# Reading a nanobody interface with a ribonuclease P protein

The target is the ribonuclease P protein component from Candidatus Giovannonibacteria, or possibly one domain of it: MLPSKFRLKGAQKPLIFQRARTYASKLFLLRLGQLSPGEESKFAFVVGSKKVKKAVVRNKIKRRAREIIRKKLPFIKKGNFAIFIFTADCAKATFKDMEGEICAALEKAKLV

The starting binder is a 125-residue nanobody: QVQLVESGGGSVQAGGSLRLSCVASGDTSRIHDAGWFRQAPGKEREGVAALIVSVDGAYYADSVKGRFTVSLDNAKNTVYLQMNSLKPEDTALYYCAAVTIRVRIGSEGQTNKYWGQGTQVTVSA

Structure prediction before any mutation:
């Protein structure tokens, strides 16, 4: 479970997206940018219902992504937002595939 | 290379309604986000509503939630802002904005931001 202080609030999403950088992975698109220095980094995990029709599958993807981020929290720099938008290919991915792609994205985006 | 042209602004009494339109032209196939911002005199520009295609959702500032609705007509490449129950505090210059993203797997994408010139909304008490 990812604590609420690390969850990006809905009201922040419109403004943050206008200032976001983007990184593409096989399993997701990552939108990221800056919050206030010293503020906890905040995360959102999105799976489109048009791309992944079954809610059970969408929730599984989100649950796995939250667990991967929760484990990495001690290494993640403060003051950033990150939004993971998962592709349909993620429905077929293993936990280890997701972990590898998320960790690589965090490194390339300099969030760790 | 995206151009955005707003229309539909004007003057209205408090409690009234207006619908803003934003027509996008040029390389519109790469648009990932579209939305509305506003700037009142002496204030910072603020986000009002956004339609964020990549997250499959519409998002609103707390001050307009329940009163404003953002929507998209793909056939016309037009983003709308329906504004109901207007208040004097909604008086501002309203801007359409769009974000295009060009991606390659394994690398940072190219992000470009586009703005319209704005359309004035004035709400009388």
């Amino acid at each position: 479970m990812l604590p609420s202080k690390f969850r990006l609030k809905g009201a922040q999403k419109p403004l943050i997206f206008q200032r976001a950088r983007t990184y593409a992975s096989k399993l997701f698109l990552l939108r990221l940018g800056q919050l206030s220095p010293g503020e906890e980094s905040k995360f959102a995990f999105v799976v489109g219902s048009k791309k992944v029709k079954k809610a059970v599958v969408r929730n599984k993807i989100k649950r796995r992504a939250r667990e991967i981020i929760r484990k990495k929290l001690p290494f993640i720099k403060k003051g950033n937002f990150a939004i993971f938008i998962f592709t349909a290919d993620c429905a077929k991915a293993t936990f280890k595939d997701m972990e590898g792609e998320i960790c690589a994205a965090l490194e390339k985006a300099k969030l760790v | 290379q995206v151009q955005l042209v707003e229309s539909g602004g004007g003057s209205v009494q408090a409690g009234g309604s207006l619908r803003l339109s934003c027509v996008a032209s040029g390389d519109t196939s790469r648009i990932h986000d579209a939305g509305w911002f506003r700037q009142a005199p002496g204030k910072e520009r603020e986000g009002v509503a956004a339609l964020i295609v990549s997250v499959d959702g519409a998002y609103y500032a707390d001050s307009v939630k329940g009163r404003f609705t953002v929507s998209l007509d793909n056939a016309k490449n037009t983003v709308y802002l329906q504004m109901n129950s207007l208040k004097p505090e909604d008086t501002a210059l309203y801007y359409c904005a769009a974000v295009t993203i060009r991606v390659r797997i394994g690398s940072e994408g190219q992000t470009n931001k586009y703005w319209g010139q704005g359309t004035q909304v004035t709400v009388s008490a």

The site spans a helix bearing target Pro14 and Phe17, a strand from target Arg21 to Ala24, and neighboring strands carrying target Arg31 and Ile85. The nanobody's CDR1 and CDR2 loops meet the helix and strand surfaces, while CDR3 makes backbone hydrogen bonds to target Thr22 and Ala24.

All structures here are predicted, and every binding verdict is computed from them rather than measured. Numbering is sequential along each chain, with no antibody scheme. Residues belong to the binder unless marked as the target's. Each variant is built on and compared with the working design, initially the starting nanobody.

## CDR2 and the CDR3 backbone

What do Ser54Phe and Asp56Glu in CDR2 do alongside Gly109His in CDR3?

Result: The combination is computed to be strongly unfavorable. Phe54 packs against target Leu29 and Ile85, where serine only grazed Ile85, and Glu56 makes fuller contact with target Lys50. His109 keeps the backbone bond to target Thr22. These contacts do not explain the loss.

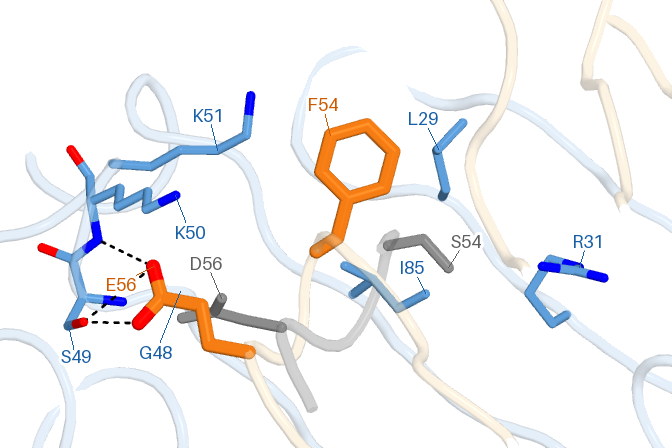
Ser54Phe and Asp56Glu near target Leu29, Lys50 and Ile85, with old side chains in gray, new ones in orange and target residues in blue. The close-ups each come from a single predicted structure, whose polar contacts are dashed; the discussion ignores those that don't recur across predictions.

How does CDR3 respond to Arg104Gln and Ser107Tyr?

Result: The pair is predicted to be tolerated, with no clear gain, so the working design stays. Gln104 only brushes target Ala24, as arginine did. Tyr107 preserves the bond to that residue, which runs between backbones and so need not depend on serine's hydroxyl.

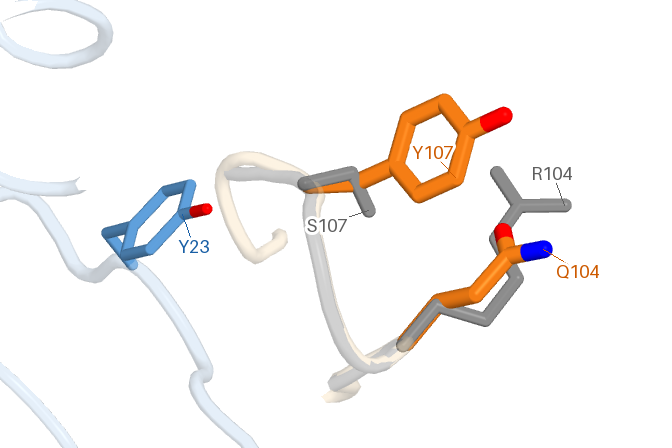
Ser107Tyr and Arg104Gln beside target Tyr23.

What happens with Asp33Lys, Ala50Leu, Gly106Phe and Gly109Val, spread over all three loops?

Result: This variant is far less likely to bind, by the model, and has no reliable placement on the target. Lysine puts a positive charge where Asp33 paired with target Arg31, and both glycines that bonded to the target strand gain bulk. Any of these, or the larger residue at 50, could contribute.

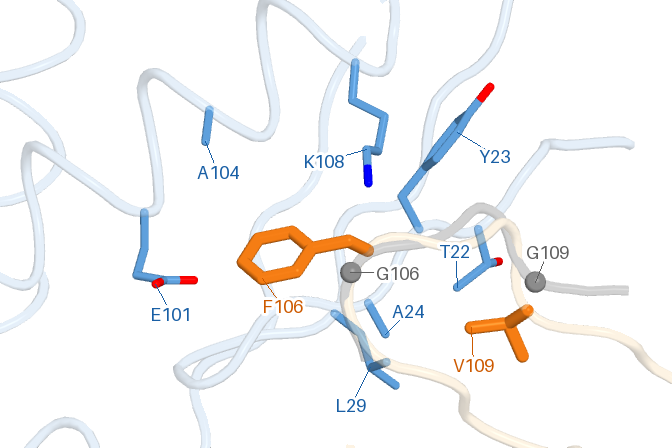
Gly106Phe and Gly109Val with target Thr22, Tyr23, Ala24 and Lys108.

What about Ser54Thr, Val103Arg and Gln110Glu?

Result: The computed effect is neutral, and none is kept. Arg103 retains valine's packing on target Ala24 and adds a hydrogen bond to the backbone of target Ser25, but Ile105 loses target Lys26. Thr54 and Glu110 make only glancing contacts. Gains and losses may simply cancel.

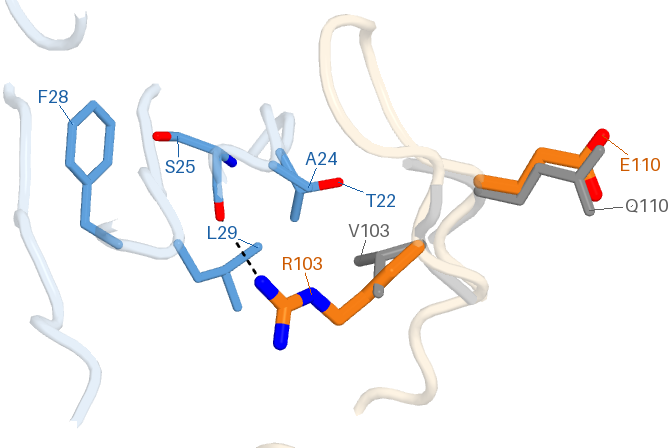
Val103Arg and Gln110Glu near target Thr22, Ala24 and Ser25.

What follows from Val103Leu and Gly106Ile, both facing target Ala24?

Result: They are predicted to be severely damaging, and the model cannot place the nanobody with confidence. Position 103 has already accommodated arginine, so suspicion falls on Ile106. A side chain that branches close to the backbone may hinder the bond glycine made to target Ala24.

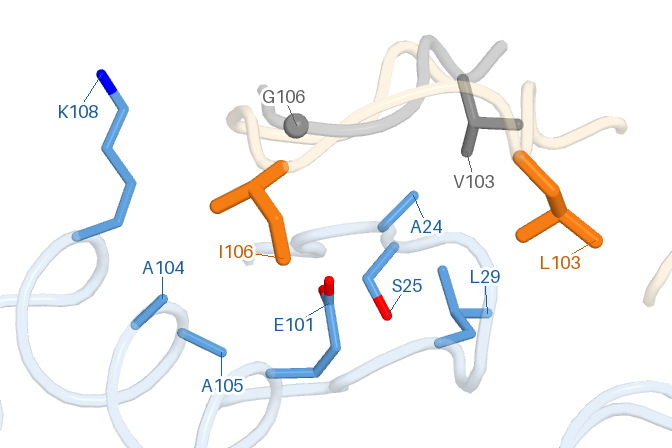
Gly106Ile and Val103Leu among target Ala24, Ser25, Leu29 and Glu101.

How does CDR2 fare with two aromatics, Ala50Trp and Ile52Phe?

Result: By the model, binding is about as likely as before, and the working design is unchanged. Trp50 rests on target Phe17, whereas alanine met target Pro14, and Phe52 gains a contact with target Ile16. Trp115 also reaches target Phe17 while Asp33 leaves it, so the packing is rearranged without evident benefit.

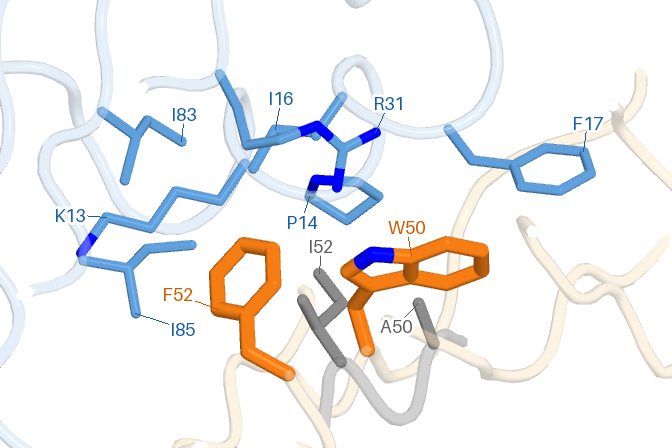
Ile52Phe and Ala50Trp with target Pro14, Ile16 and Phe17.

What do the neighboring substitutions Gly106Ile and Ser107Val do?

Result: The pair is computed to be highly unfavorable, with no dependable bound arrangement. Both original residues made backbone bonds to target Ala24. Ile106 has now appeared twice with this outcome, which strengthens the case against it, though it has had company each time.

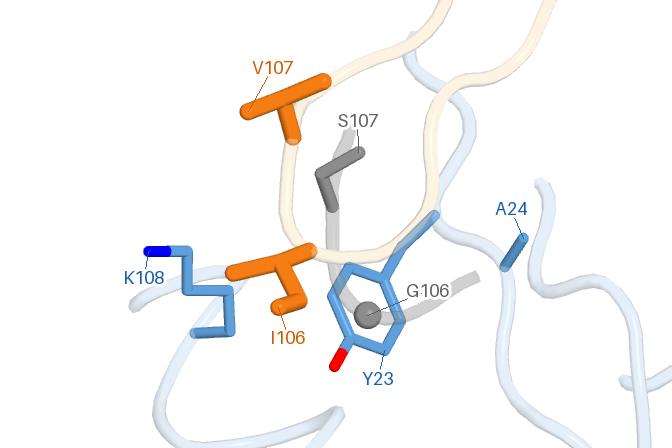
Gly106Ile and Ser107Val beside target Tyr23, Ala24 and Lys108.

## Around target Phe17 and the Arg21 strand

What comes of combining Asp33Ile, Asp56Ala and Ser107Val?

Result: This variant is less likely to bind, by the model. Ile33 packs on target Ile16, Phe17 and Arg31 but cannot replace aspartate's salt bridge to the arginine. Val107 loses the backbone bond to target Ala24, while Ala56 lies against target Lys50. The added nonpolar contact apparently does not repay the lost polar bonds.

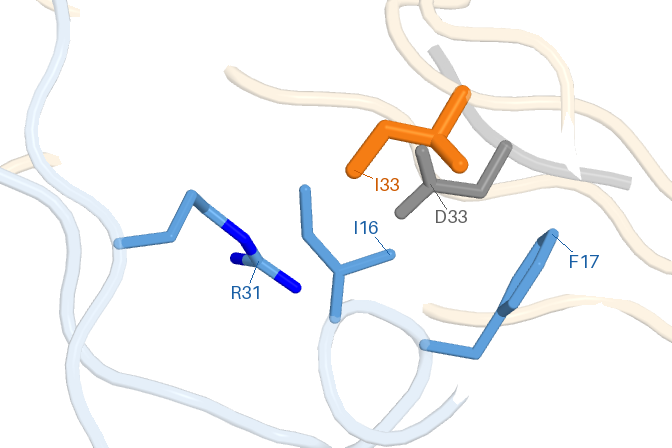
Asp33Ile with target Ile16, Phe17 and Arg31.

How does CDR3 take Val103Tyr, Ile105Trp and Thr111Tyr?

Result: The trio is predicted to be damaging. Tyr103 adds target Leu29 to its contacts, Trp105 keeps isoleucine's place on target Ser25 and Lys26, and Tyr111 only skims the helix. The whole nanobody shifts, separating Asp33 from target Phe17 and Ile101 from target Arg31. The rings may be too bulky together for the original fit.

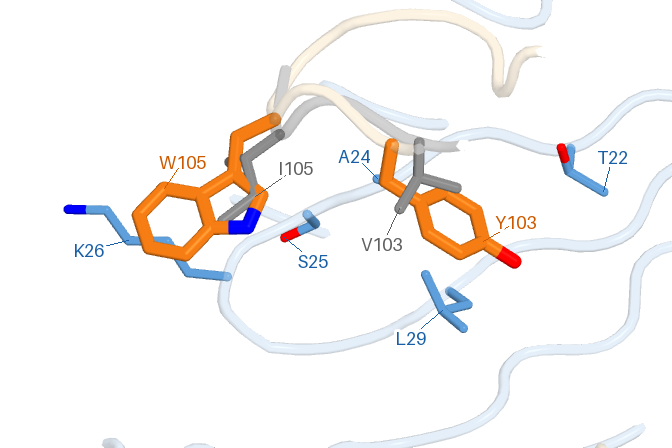
Ile105Trp and Val103Tyr near target Ala24, Ser25, Lys26 and Leu29.

What is the effect of Ala50Pro, Val99Ala and Gly109Pro?

Result: The computed effect is very unfavorable, and no convincing complex emerges. Proline restricts the backbone and lacks an amide hydrogen, which could disrupt the pairing of position 109 with target Thr22. Ala50, which sat on target Pro14, and the lightly engaged Val99 also change, so the cause is uncertain.

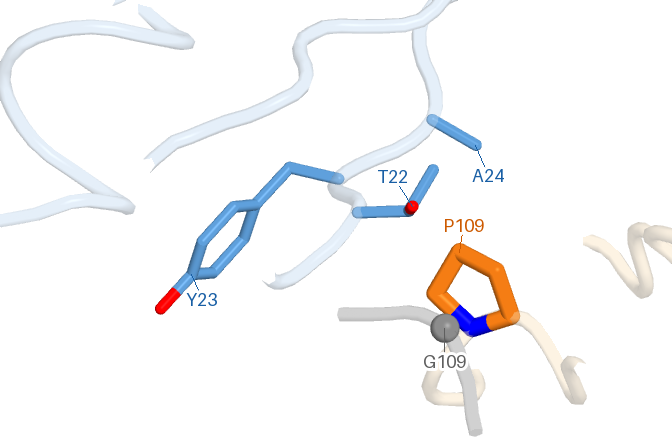
Gly109Pro beside target Thr22, Tyr23 and Ala24.

And Val99Ala with Glu108Asp and Gly109Glu?

Result: Binding becomes much less likely, by the model, which again finds no trustworthy placement. Aspartate keeps the charge of Glu108 but is one carbon shorter, perhaps too short for the salt bridge to target Arg21. Replacing Gly109 or trimming Val99 could also be responsible.

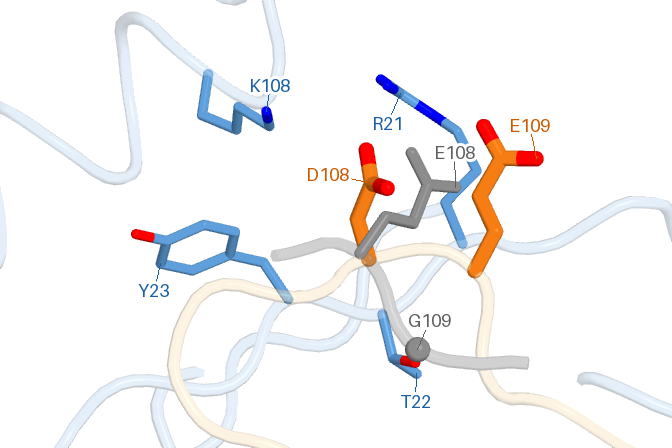
Glu108Asp and Gly109Glu with target Arg21, Thr22 and Tyr23.

What happens when Ala34Tyr in CDR1 joins Gly106Asp, Ser107His and Thr111Gln?

Result: The set is predicted to be advantageous and becomes the working design. Where threonine made only light contact, the longer Gln111 packs on target Arg21 and hydrogen bonds to target Thr22 and the backbone of target Ala20. That is a plausible source of the gain, though it is not isolated.

Tyr34 has no consistent target contact. Asp106 and His107 keep their backbone bonds to target Ala24, even with Asp106 near the like charge of target Glu101. Glycine is therefore not required at 106.

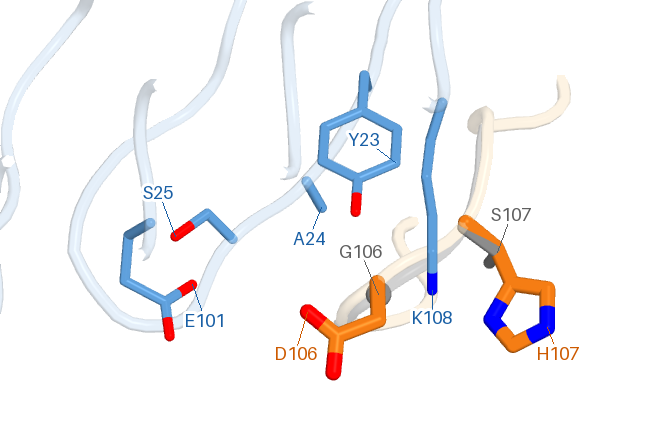
Gly106Asp and Ser107His near target Tyr23, Ala24, Glu101 and Lys108.

## The Arg31 surface and its CDR3 flank

How does this working design respond to Asp33Tyr, Ile52Glu and Arg104Phe?

Result: The change is computed to be unfavorable. Tyr33 bonds to the backbone of target Pro14 and packs on target Phe17 and Gln18, but the salt bridge to target Arg31 disappears. Glu52 loses isoleucine's contact with target Phe17 and sets a charge against the nonpolar target Ile85, probably a poor match. Phe104 remains peripheral.

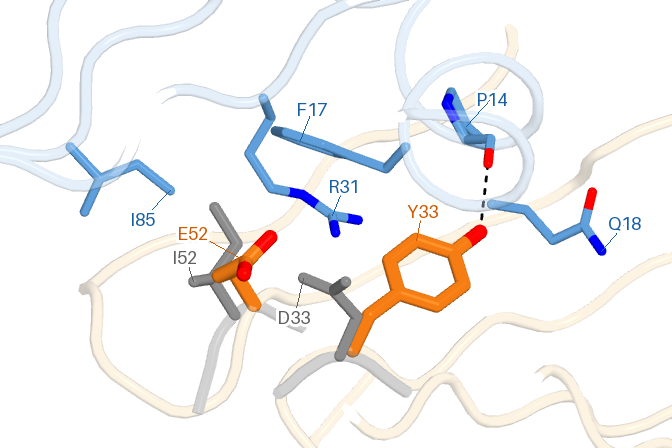
Asp33Tyr and Ile52Glu with target Pro14, Phe17, Arg31 and Ile85.

What do Asp56Ser, Ile105Leu, Glu108Arg and Tyr114His do together?

Result: They are predicted to be heavily damaging. Arg108 cannot form glutamate's salt bridge with target Arg21 and may repel it. Leu105 no longer holds target Ser25 and Lys26, and Asp106 loses its backbone bond to target Ala24, suggesting that this stretch of CDR3 loosens. Neither Ser56 nor His114 has a lasting target contact.

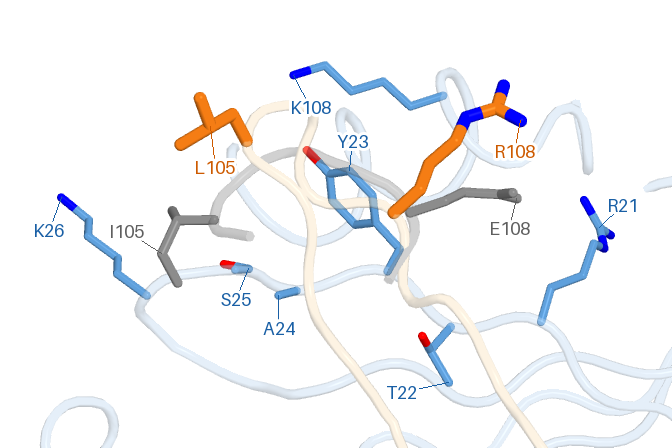
Glu108Arg and Ile105Leu along target Arg21, Ala24, Ser25 and Lys26.

What about two asparagines in CDR1, His32Asn and Asp33Asn?

Result: This variant is more likely to bind, by the model, and both substitutions are carried forward. Asn33 replaces the salt bridge to target Arg31 with a hydrogen bond, so a negative charge is dispensable here. Asn32 stays at the fringe, while Tyr59 gains target Phe17 and Val99 gains target Gln18. The benefit may come from this wider settling.

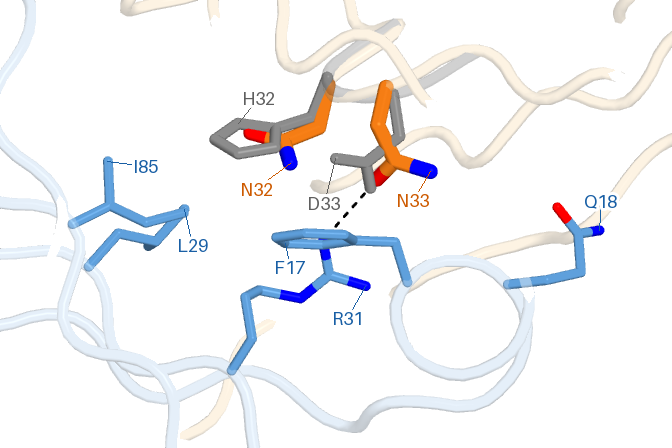
Asp33Asn and His32Asn near target Phe17, Leu29 and Arg31.

How do Asp106Gly, His107Gly, Glu108Pro and Lys113Gln affect CDR3?

Result: The computed outcome is unfavorable. Both glycines keep the backbone bonds to target Ala24, and Gln113 trades lysine's contact with target Arg19 for a hydrogen bond to target Gln18. Pro108, however, gives up the salt bridge to target Arg21. That loss, or greater flexibility from adjacent glycines, may outweigh the new contacts.

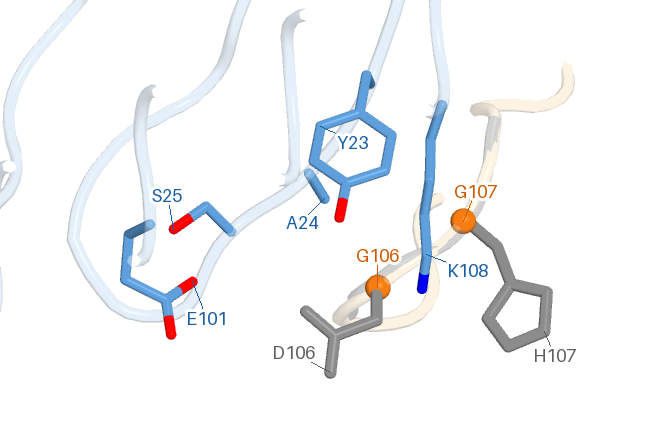
Asp106Gly and His107Gly beside target Tyr23, Ala24 and Lys108.

## CDR2 and the hydrophobic patch

What follows from Ile52Phe, Gly57Val and Lys113Val?

Result: These are predicted to be advantageous, and all enter the working design. Isoleucine at 52 met target Phe17, whereas the ring spans target Lys13, Ile16, Ile83 and Ile85. Val57 reaches target Val46, which glycine did not, and Val113 joins Asn33 and framework Phe37 on target Phe17.

Broader nonpolar packing probably explains the gain. Phe52 brought no net benefit alongside Trp50 earlier, so its value may depend on its neighbors.

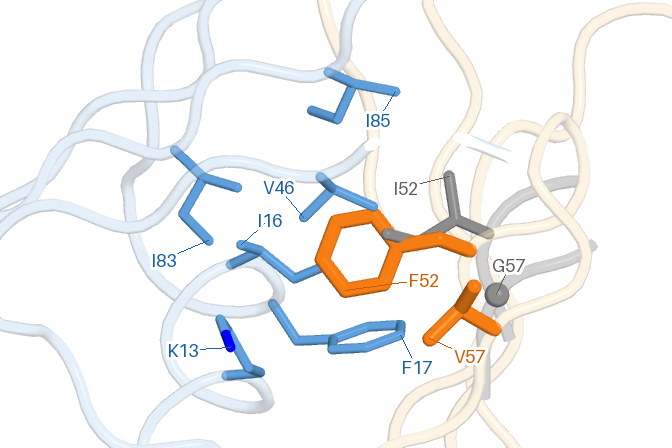
Ile52Phe and Gly57Val with target Ile16, Val46, Ile83 and Ile85.

What happens with Ala50Pro, Phe52Leu and Glu108Pro?

Result: The variant is far less likely to bind, by the model, and is not kept. Leu52 only grazes target Ile16 and Arg31, giving up the ring's broad packing. Pro50 exchanges target Lys13 for Phe17, and Pro108 rests on target Tyr23 with no salt bridge to target Arg21. Two separate anchors appear to weaken at once.

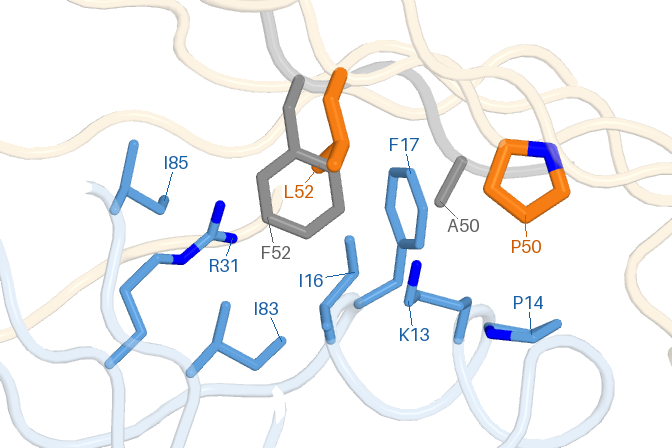
Phe52Leu and Ala50Pro near target Lys13, Pro14, Ile16 and Ile85.

## What the target asks of a binder

The best design carries His32Asn, Asp33Asn, Ala34Tyr, Ile52Phe, Gly57Val, Gly106Asp, Ser107His, Thr111Gln and Lys113Val. Its interface is modelled with confidence, and it is predicted to be much more likely to bind than the start.

Its sequence is: QVQLVESGGGSVQAGGSLRLSCVASGDTSRINNYGWFRQAPGKEREGVAALFVSVDVAYYADSVKGRFTVSLDNAKNTVYLQMNSLKPEDTALYYCAAVTIRVRIDHEGQQNVYWGQGTQVTVSA

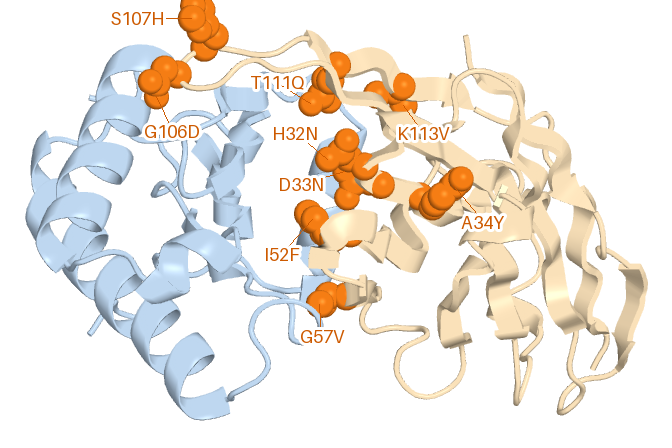
The whole final complex, with the target in pale blue, the binder in pale orange and side chains that differ from the start as orange spheres.

The substitutions came in groups, so preferences at single positions are inferences. The predictions favor nonpolar cover for the target's helix and adjoining strands: Phe52 on target Ile16, Ile83 and Ile85, a small Ala50 beside it, Val57 on target Val46, and Phe37 and Val113 on target Phe17.

Along the target strand, they favor intact backbone bonds from positions 106 and 107 to target Ala24 and from Gly109 to target Thr22, with Ile101, Val103 and Ile105 packing alongside. Polar side chains fit where they have partners: Glu108 with target Arg21, Asp56 with target Lys50, a compact Asn33 with target Arg31, and Gln111 with target Thr22 and Arg31.

The predictions argue against large hydrophobic residues at 106, valine at 107, a charge at 52, and lysine or bulky residues at 33. Every variant that replaces Glu108 or Gly109 is computed to be unfavorable, so both are best left in place.